User: An isoleucine sits in a short loop between strands of the target, a secretion system C-terminal sorting domain-containing protein from Cytophagia. How does the starting nanobody meet it?

Target sequence: MFAAFSVSAQTQALANRTSTDPNEKLKVEIFPNPTSDFLNIDLSNLNLKKPQLEIRSIIGTKMAVNVEDNGPKKYKVDVQSFPRGYYLVLVRDDRSKFQQTVRFSKK

Starting nanobody: QVQLVESGGGLVQAGGSLRLSCAASGFTVSRNVMYWYRQAPGKEREWVAAIFNFDDSTEYADSVKGRFTISRDNAKNTVYLQMNSLKPEDTAVYYCYVILSGDYWGQGTQVTVSA

The two are predicted to dock like this:
Amino acid sequence: MFAAFSVSAQTQALANRTSTDPNEKLKVEIFPNPTSDFLNIDLSNLNLKKPQLEIRSIIGTKMAVNVEDNGPKKYKVDVQSFPRGYYLVLVRDDRSKFQQTVRFSKK
Amino acid sequence: QVQLVESGGGLVQAGGSLRLSCAASGFTVSRNVMYWYRQAPGKEREWVAAIFNFDDSTEYADSVKGRFTISRDNAKNTVYLQMNSLKPEDTAVYYCYVILSGDYWGQGTQVTVSA
Repeated sequence: MFAAFSVSAQTQALANRTSTDPNEKLKVEIFPNPTSDFLNIDLSNLNLKKPQLEIRSIIGTKMAVNVEDNGPKKYKVDVQSFPRGYYLVLVRDDRSKFQQTVRFSKK
Repeated sequence: QVQLVESGGGLVQAGGSLRLSCAASGFTVSRNVMYWYRQAPGKEREWVAAIFNFDDSTEYADSVKGRFTISRDNAKNTVYLQMNSLKPEDTAVYYCYVILSGDYWGQGTQVTVSA
């Protein structure tokens, strides 16, 4: 459906911005993916005020986790005990009305 | 506000098919992971299927794999569950579910599969 709007030099500059929705530019970064021991969650590219983090199994079950601060707006999550499979990172900030869900693979 | 409305349930003979719908409002289906769950009489609510926003992949409980298909229509903001080769064991209330700022469930739609 969404065709590229790259018809002119100005259109190419807009296409380099990669966004058809302002919320797409504000992406939660997670790594490594897949992971075996720890997942890093980087929110530093986001202008969040009071972010809340939650890890859920792929079917939506809350996972008990120890979330460690790893720098400004950066977090490290111990997933060593997680069974092999897919999981979800949910990031919410009611103050900025932000919500995004991303998937990672535990190997 | 956030609302999930299931429909399409009913009584069907074993081997038959049904298509459930979950009409969503207050959020965008295509930007979220959407789930179907079910609850059989006397049992806990159990996961059935999921469709993921980030790569359009789907996952199914082993008990329904190959028989059920989850899909969505982004223009209608609606999620579907196509249920084929139904068995009496599939008898349950089927719920649409999404995780946003909290857990949101529909009211459910009854599916009854007669022998």

Advisor: All structures and outcomes here are computed predictions, not measurements. With each chain numbered sequentially, that residue is target Ile59, between Ile58 and Gly60. Binder Tyr35, Tyr37 and Trp47 gather around this loop. On the neighboring strands, CDR2 faces target Leu88 and Arg103, while CDR3 faces Arg56, Leu90 and Arg92. Each trial is compared with the template, the best design so far.

User: What happens with binder phenylalanine 52 to tryptophan together with aspartate 103 to glutamate?

Advisor: Predicted affinity falls sharply. In the template, Phe52 in CDR2 rests against target Ile58, and Asp103 in CDR3 forms a salt bridge with target Arg56. Both replacements are larger and may not fit, but the variant has no reliable pose, and this trial alone cannot divide the blame.

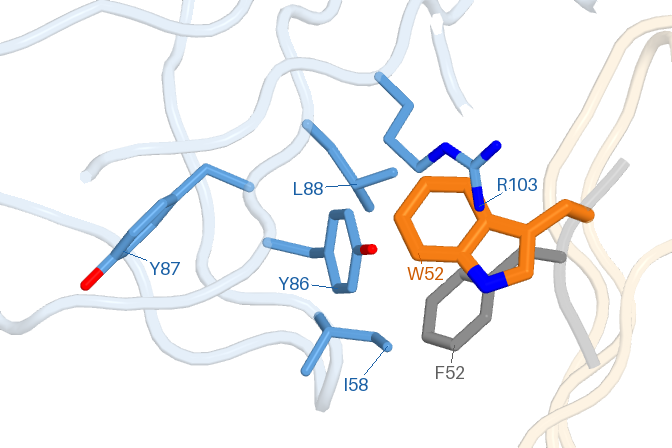
Binder phenylalanine 52 to tryptophan near target Ile58, Tyr86 and Leu88, with the old side chain gray, the new one orange and target residues blue. In every panel, a dashed line is a polar contact in that particular model; some don't hold up in repeat predictions, and the text doesn't count them.

User: And aspartate 103 to glutamate alone?

Advisor: Predicted affinity is lower, and the pose is again uncertain. Glutamate keeps the charge but adds a carbon, so the salt bridge to target Arg56 probably depends on reach too. The loss is smaller than with the pair, suggesting that tryptophan carries its own cost.

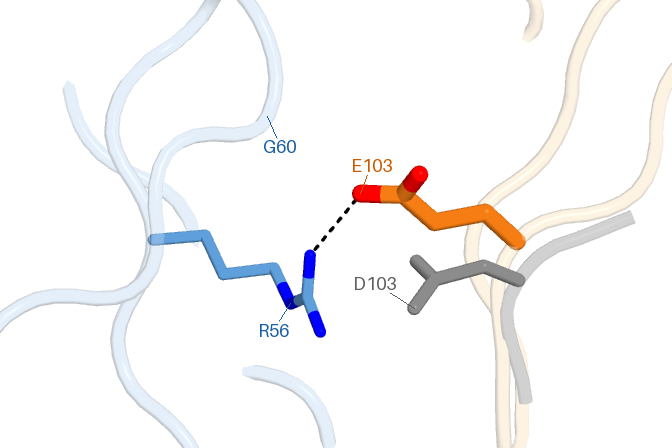
Binder aspartate 103 to glutamate, with target Arg56 and Gly60.

User: How about tyrosine 97 to glutamate in CDR3?

Advisor: The variant is inferior by the score. Tyr97 hydrogen-bonds to target Arg56. An acid might seem a natural partner for arginine, but no dependable placement emerges. Glutamate may fall short of where the hydroxyl reaches, or repel the binder's Asp103.

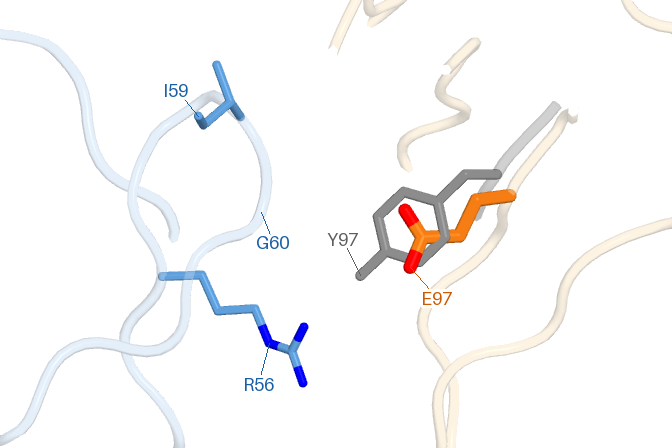
Binder tyrosine 97 to glutamate, with target Arg56, Ile59 and Gly60.

User: What does phenylalanine 54 to glutamine do?

Advisor: Predicted affinity decreases. This CDR2 ring lies against target Leu88, Val102 and Arg103. Flexible, polar glutamine probably covers that surface less well than a flat hydrophobic ring, though its own contacts are unresolved.

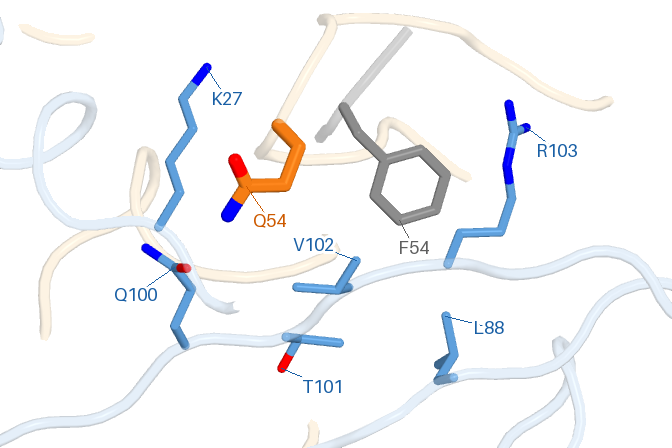
Binder phenylalanine 54 to glutamine, with target Leu88, Thr101, Val102 and Arg103.

User: And isoleucine 99 to serine?

Advisor: That brings a large fall in predicted affinity. Ile99 in CDR3 nestles against target Arg56, Gly60 and Leu90. The variant cannot be placed with confidence, but small, polar serine would presumably leave that space poorly filled.

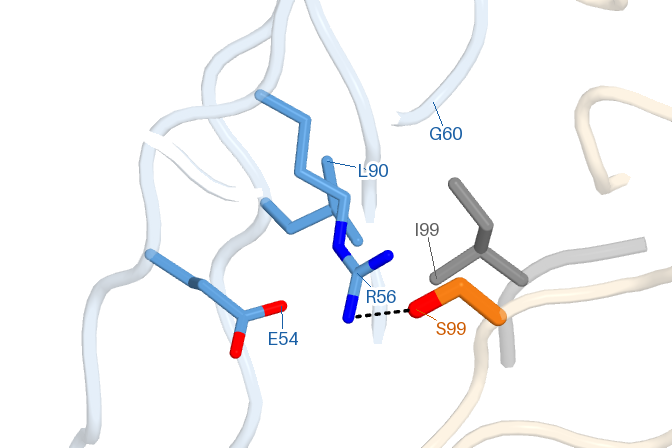
Binder isoleucine 99 to serine, with target Arg56, Gly60 and Leu90.

User: What about phenylalanine 52 to isoleucine?

Advisor: Predicted affinity is lower, with no trustworthy pose. Isoleucine is still hydrophobic, but lacks the flat face that Phe52 presents to target Ile58. Taken with the tryptophan variant, this suggests that size and shape matter here.

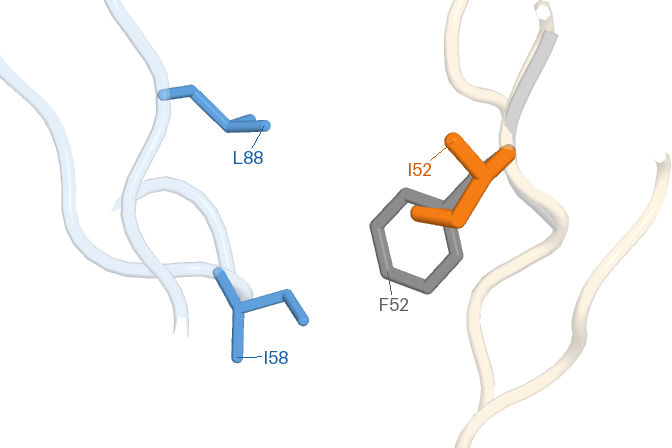
Binder phenylalanine 52 to isoleucine, overlaid on the earlier design's pose, with target Ile58 and Leu88.

User: How do binder threonine 58 to isoleucine and serine 101 to arginine fare together?

Advisor: Predicted affinity rises, and this design becomes the template. In CDR3, Arg101 keeps the serine's contact with target Arg92 and reaches far enough to form a salt bridge with target Asp94. Binder position 58, in CDR2, makes no lasting contact as either residue. Meanwhile, binder Phe54 trades target Val102 for Thr101. The salt bridge is a plausible contributor, but neither substitution is tested alone.

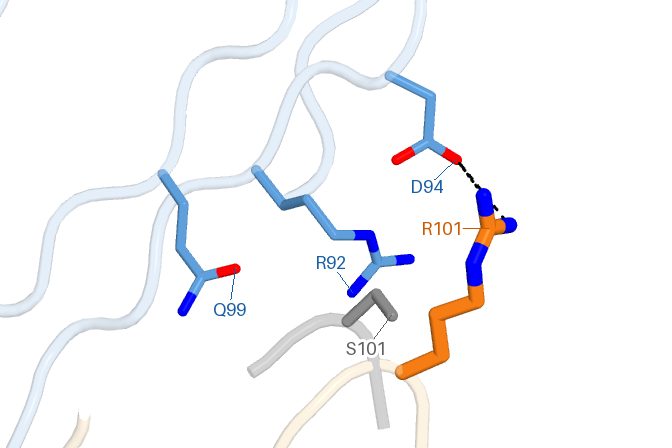
Binder serine 101 to arginine, with target Arg92, Asp94 and Gln99.

User: What comes of isoleucine 99 to tyrosine?

Advisor: The design is far inferior by the score, and its docking is uncertain. Tyrosine may be too bulky for the space Ile99 occupies among target Arg56, Gly60 and Leu90. Since serine also does poorly, a close fit seems necessary.

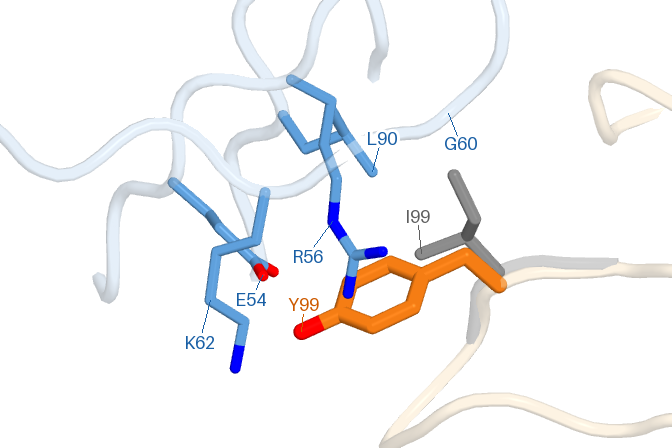
Binder isoleucine 99 to tyrosine, overlaid on the earlier design's pose, with target Arg56, Gly60 and Leu90.

User: And tyrosine 35 to histidine in CDR1?

Advisor: Predicted affinity decreases steeply. In the template, Tyr35 hydrogen-bonds to the backbone of target Ile58 and Gly60 and presses against Ile59 and Gly60. Histidine can also hydrogen-bond, but is shorter and probably cannot reach the same backbone atoms. No reliable pose is available to confirm this.

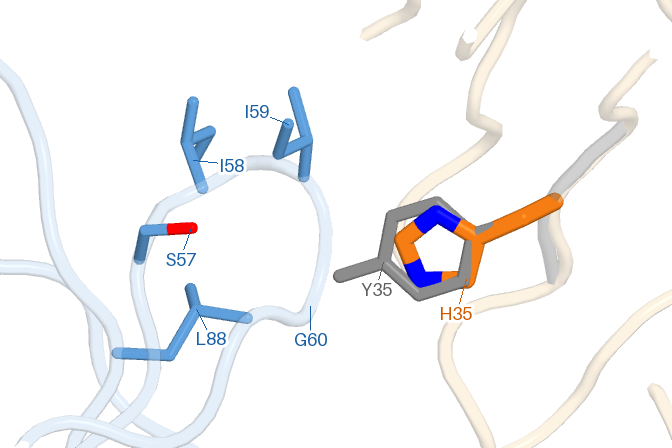
Binder tyrosine 35 to histidine, overlaid on the earlier design's pose, with target Ile58, Ile59 and Gly60.

User: What about leucine 100 to phenylalanine?

Advisor: Predicted affinity is essentially unchanged, so the template keeps leucine. Leu100 in CDR3 only grazes target Arg92 and Gln99, whereas phenylalanine settles against Gln99. Laying a hydrophobic ring on this polar part of the site apparently earns little.

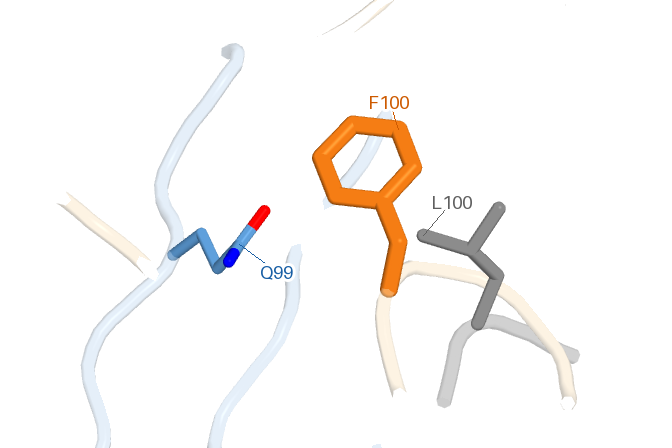
Binder leucine 100 to phenylalanine, with target Gln99.

User: And asparagine 53 to histidine?

Advisor: This variant is superior by the score and takes over as the template. Both side chains at this CDR2 position merely brush target Thr101, so the contacts do not explain the gain.

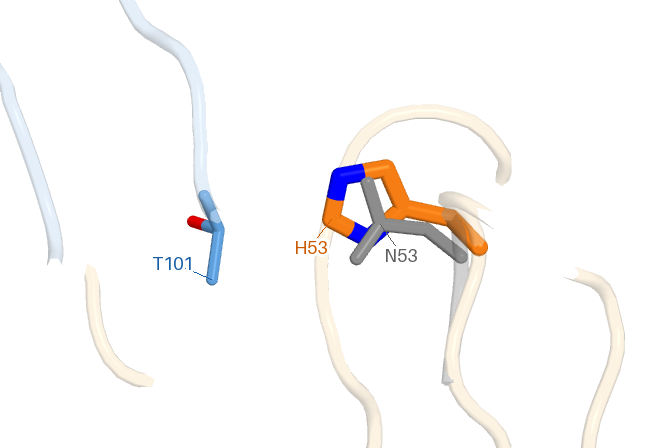
Binder asparagine 53 to histidine, with target Thr101.

User: What does binder serine 57 to glutamate do?

Advisor: Predicted affinity is much lower. The CDR2 serine hydrogen-bonds to target Arg103. Glutamate instead lies against that arginine and forms a salt bridge, while binder Tyr35 gains contact with target Ile58. That looks favorable, so the contacts alone do not account for the loss. One possibility is that binder Asp55 already pairs with Arg103, and another acid nearby adds repulsion and the cost of shedding water.

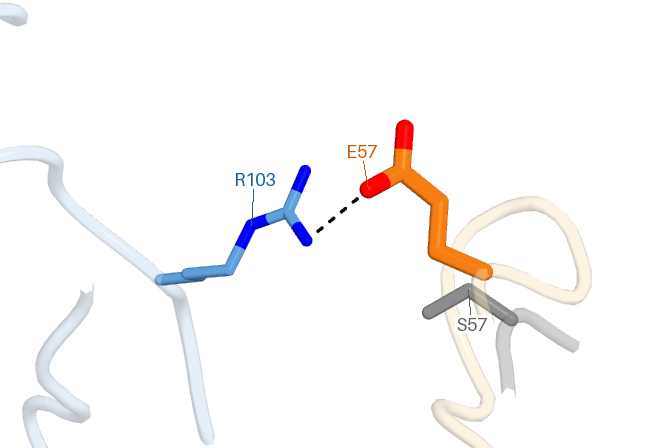
Binder serine 57 to glutamate, with target Arg103.

User: How does isoleucine 99 to glutamine fare?

Advisor: Predicted affinity falls a long way, and the pose is unresolved. Glutamine is nearer to isoleucine in size than serine or tyrosine is, but brings a polar amide. The space beside target Arg56, Gly60 and Leu90 therefore seems to need hydrophobic character as well as the right volume.

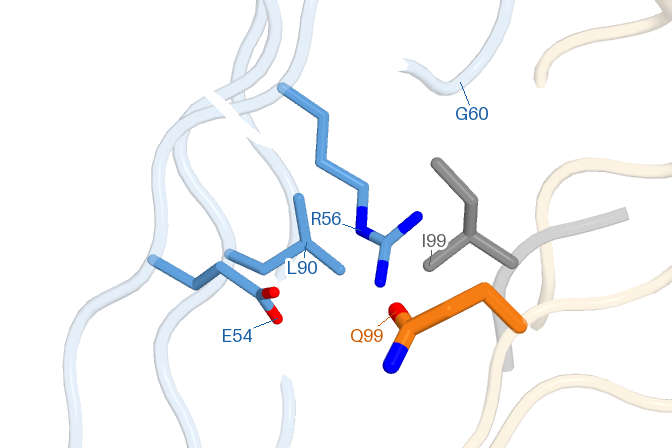
Binder isoleucine 99 to glutamine, with target Arg56, Gly60 and Leu90.

User: And valine 33 to isoleucine with isoleucine 99 to threonine?

Advisor: The pair is markedly inferior by the score. In CDR1, Val33 only skims target Leu88 and Thr101, while Ile33 sits firmly against Leu88. Thr99 keeps target Arg56 but loses Gly60 and Leu90. Elsewhere, binder Phe52 loses contact with Leu88, and binder Arg31 gains a backbone hydrogen bond to target Gln99. A cost from threonine would fit the other results at position 99, but Ile33 may also crowd Phe52, and the effects cannot be separated.

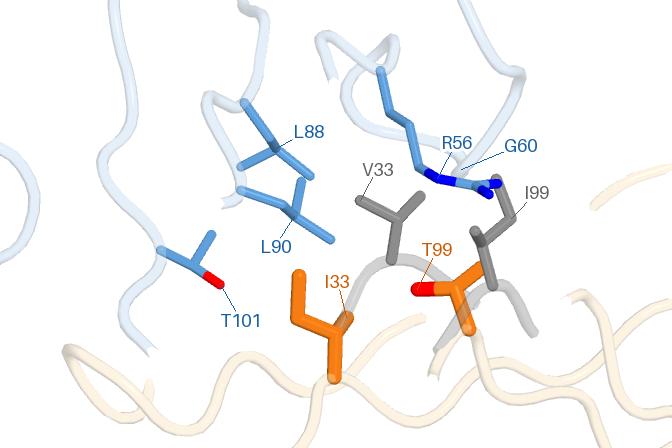
Binder valine 33 to isoleucine and isoleucine 99 to threonine, with target Arg56, Gly60, Leu88 and Leu90.

User: What happens with leucine 100 to glycine?

Advisor: Predicted affinity increases, making this the new template. Leu100 has only a glancing contact with target Arg92, and glycine lightly touches Leu90, Arg92 and Gln99. The surroundings shift: binder Tyr35 gains contact with target Ile58, and binder Ile99 loses Gly60. Binder Arg101 gives up its salt bridge with target Asp94, but also escapes the like charge of Arg92. Glycine may let CDR3 relax, which would fit phenylalanine bringing no benefit here. The Asp94 bridge appears dispensable.

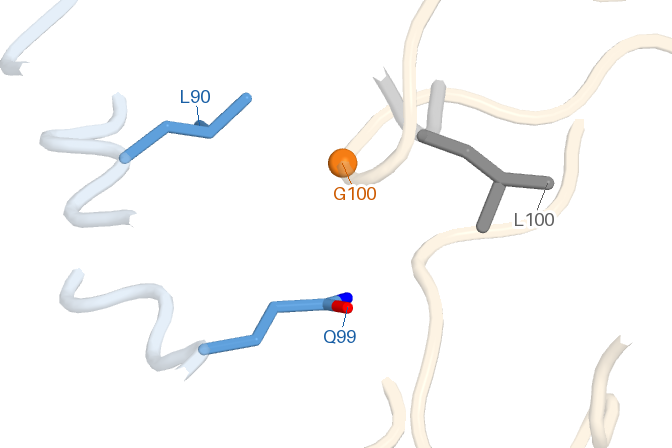
Binder leucine 100 to glycine, with target Leu90 and Gln99.

User: And tyrosine 35 to leucine with phenylalanine 54 to methionine?

Advisor: Predicted affinity is far lower, with no dependable pose. Leucine cannot make the hydrogen bonds from Tyr35 to the backbone of target Ile58 and Gly60. Methionine lacks the ring that Phe54 lays against target Leu88, Thr101 and Arg103. Either loss could matter, and their shares are unknown.

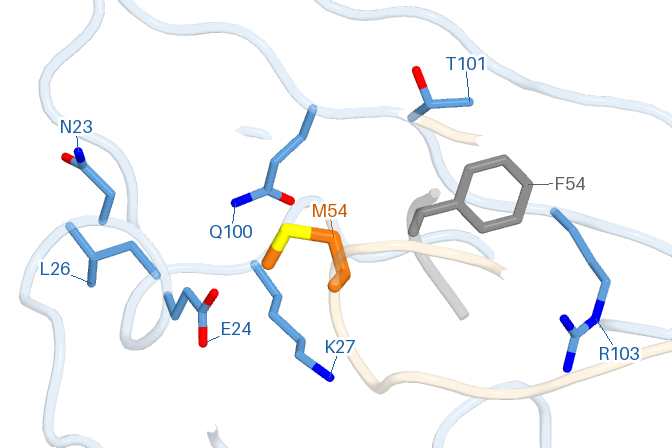
Binder phenylalanine 54 to methionine, with target Lys27, Thr101 and Arg103.

User: Which design is best overall, and what does this target want from a binder?

Advisor: The best is the template carrying asparagine 53 to histidine, threonine 58 to isoleucine, leucine 100 to glycine and serine 101 to arginine. Its predicted affinity is far higher than the starting design's, and its interface is modelled with confidence.

Final nanobody: QVQLVESGGGLVQAGGSLRLSCAASGFTVSRNVMYWYRQAPGKEREWVAAIFHFDDSIEYADSVKGRFTISRDNAKNTVYLQMNSLKPEDTAVYYCYVIGRGDYWGQGTQVTVSA

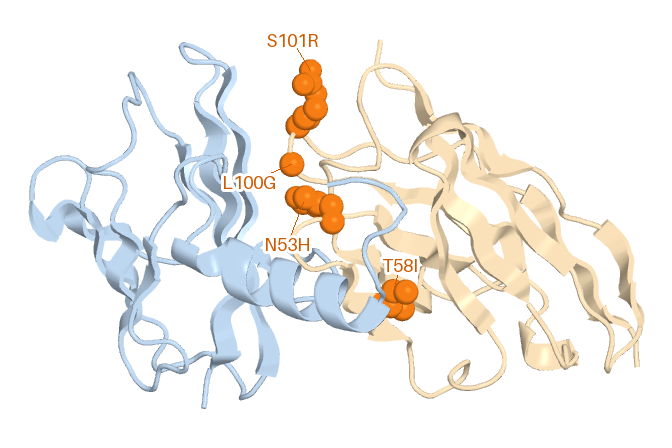
The whole final complex, with the target pale blue, the binder pale orange and side chains that differ from the start as orange spheres.

The predictions favor keeping aromatic residues around the target's Ile58 to Gly60 loop. Binder Tyr35 supplies both packing and hydrogen bonds to the loop's backbone. Tyr37 and Trp47 also engage target Ile59, though neither is varied. Phenylalanine is preferred at binder positions 52 and 54, which cover target Ile58, Leu88, Thr101 and Arg103 between them.

Target Arg56 is best served by binder Tyr97, the short acid Asp103 and the compact hydrophobic Ile99, which also meets target Leu90. Target Arg103 pairs with binder Asp55 and a small, neutral Ser57.

The gains come at positions with light or shifting contacts. The predictions favor glycine at binder position 100, histidine at 53, and isoleucine at 58 together with arginine at 101, which ends up against target Gln99. They argue against polar or oversized residues at binder position 99, against replacing the aromatic rings at 35, 52, 54 and 97, and against introducing glutamate just because a target arginine is close.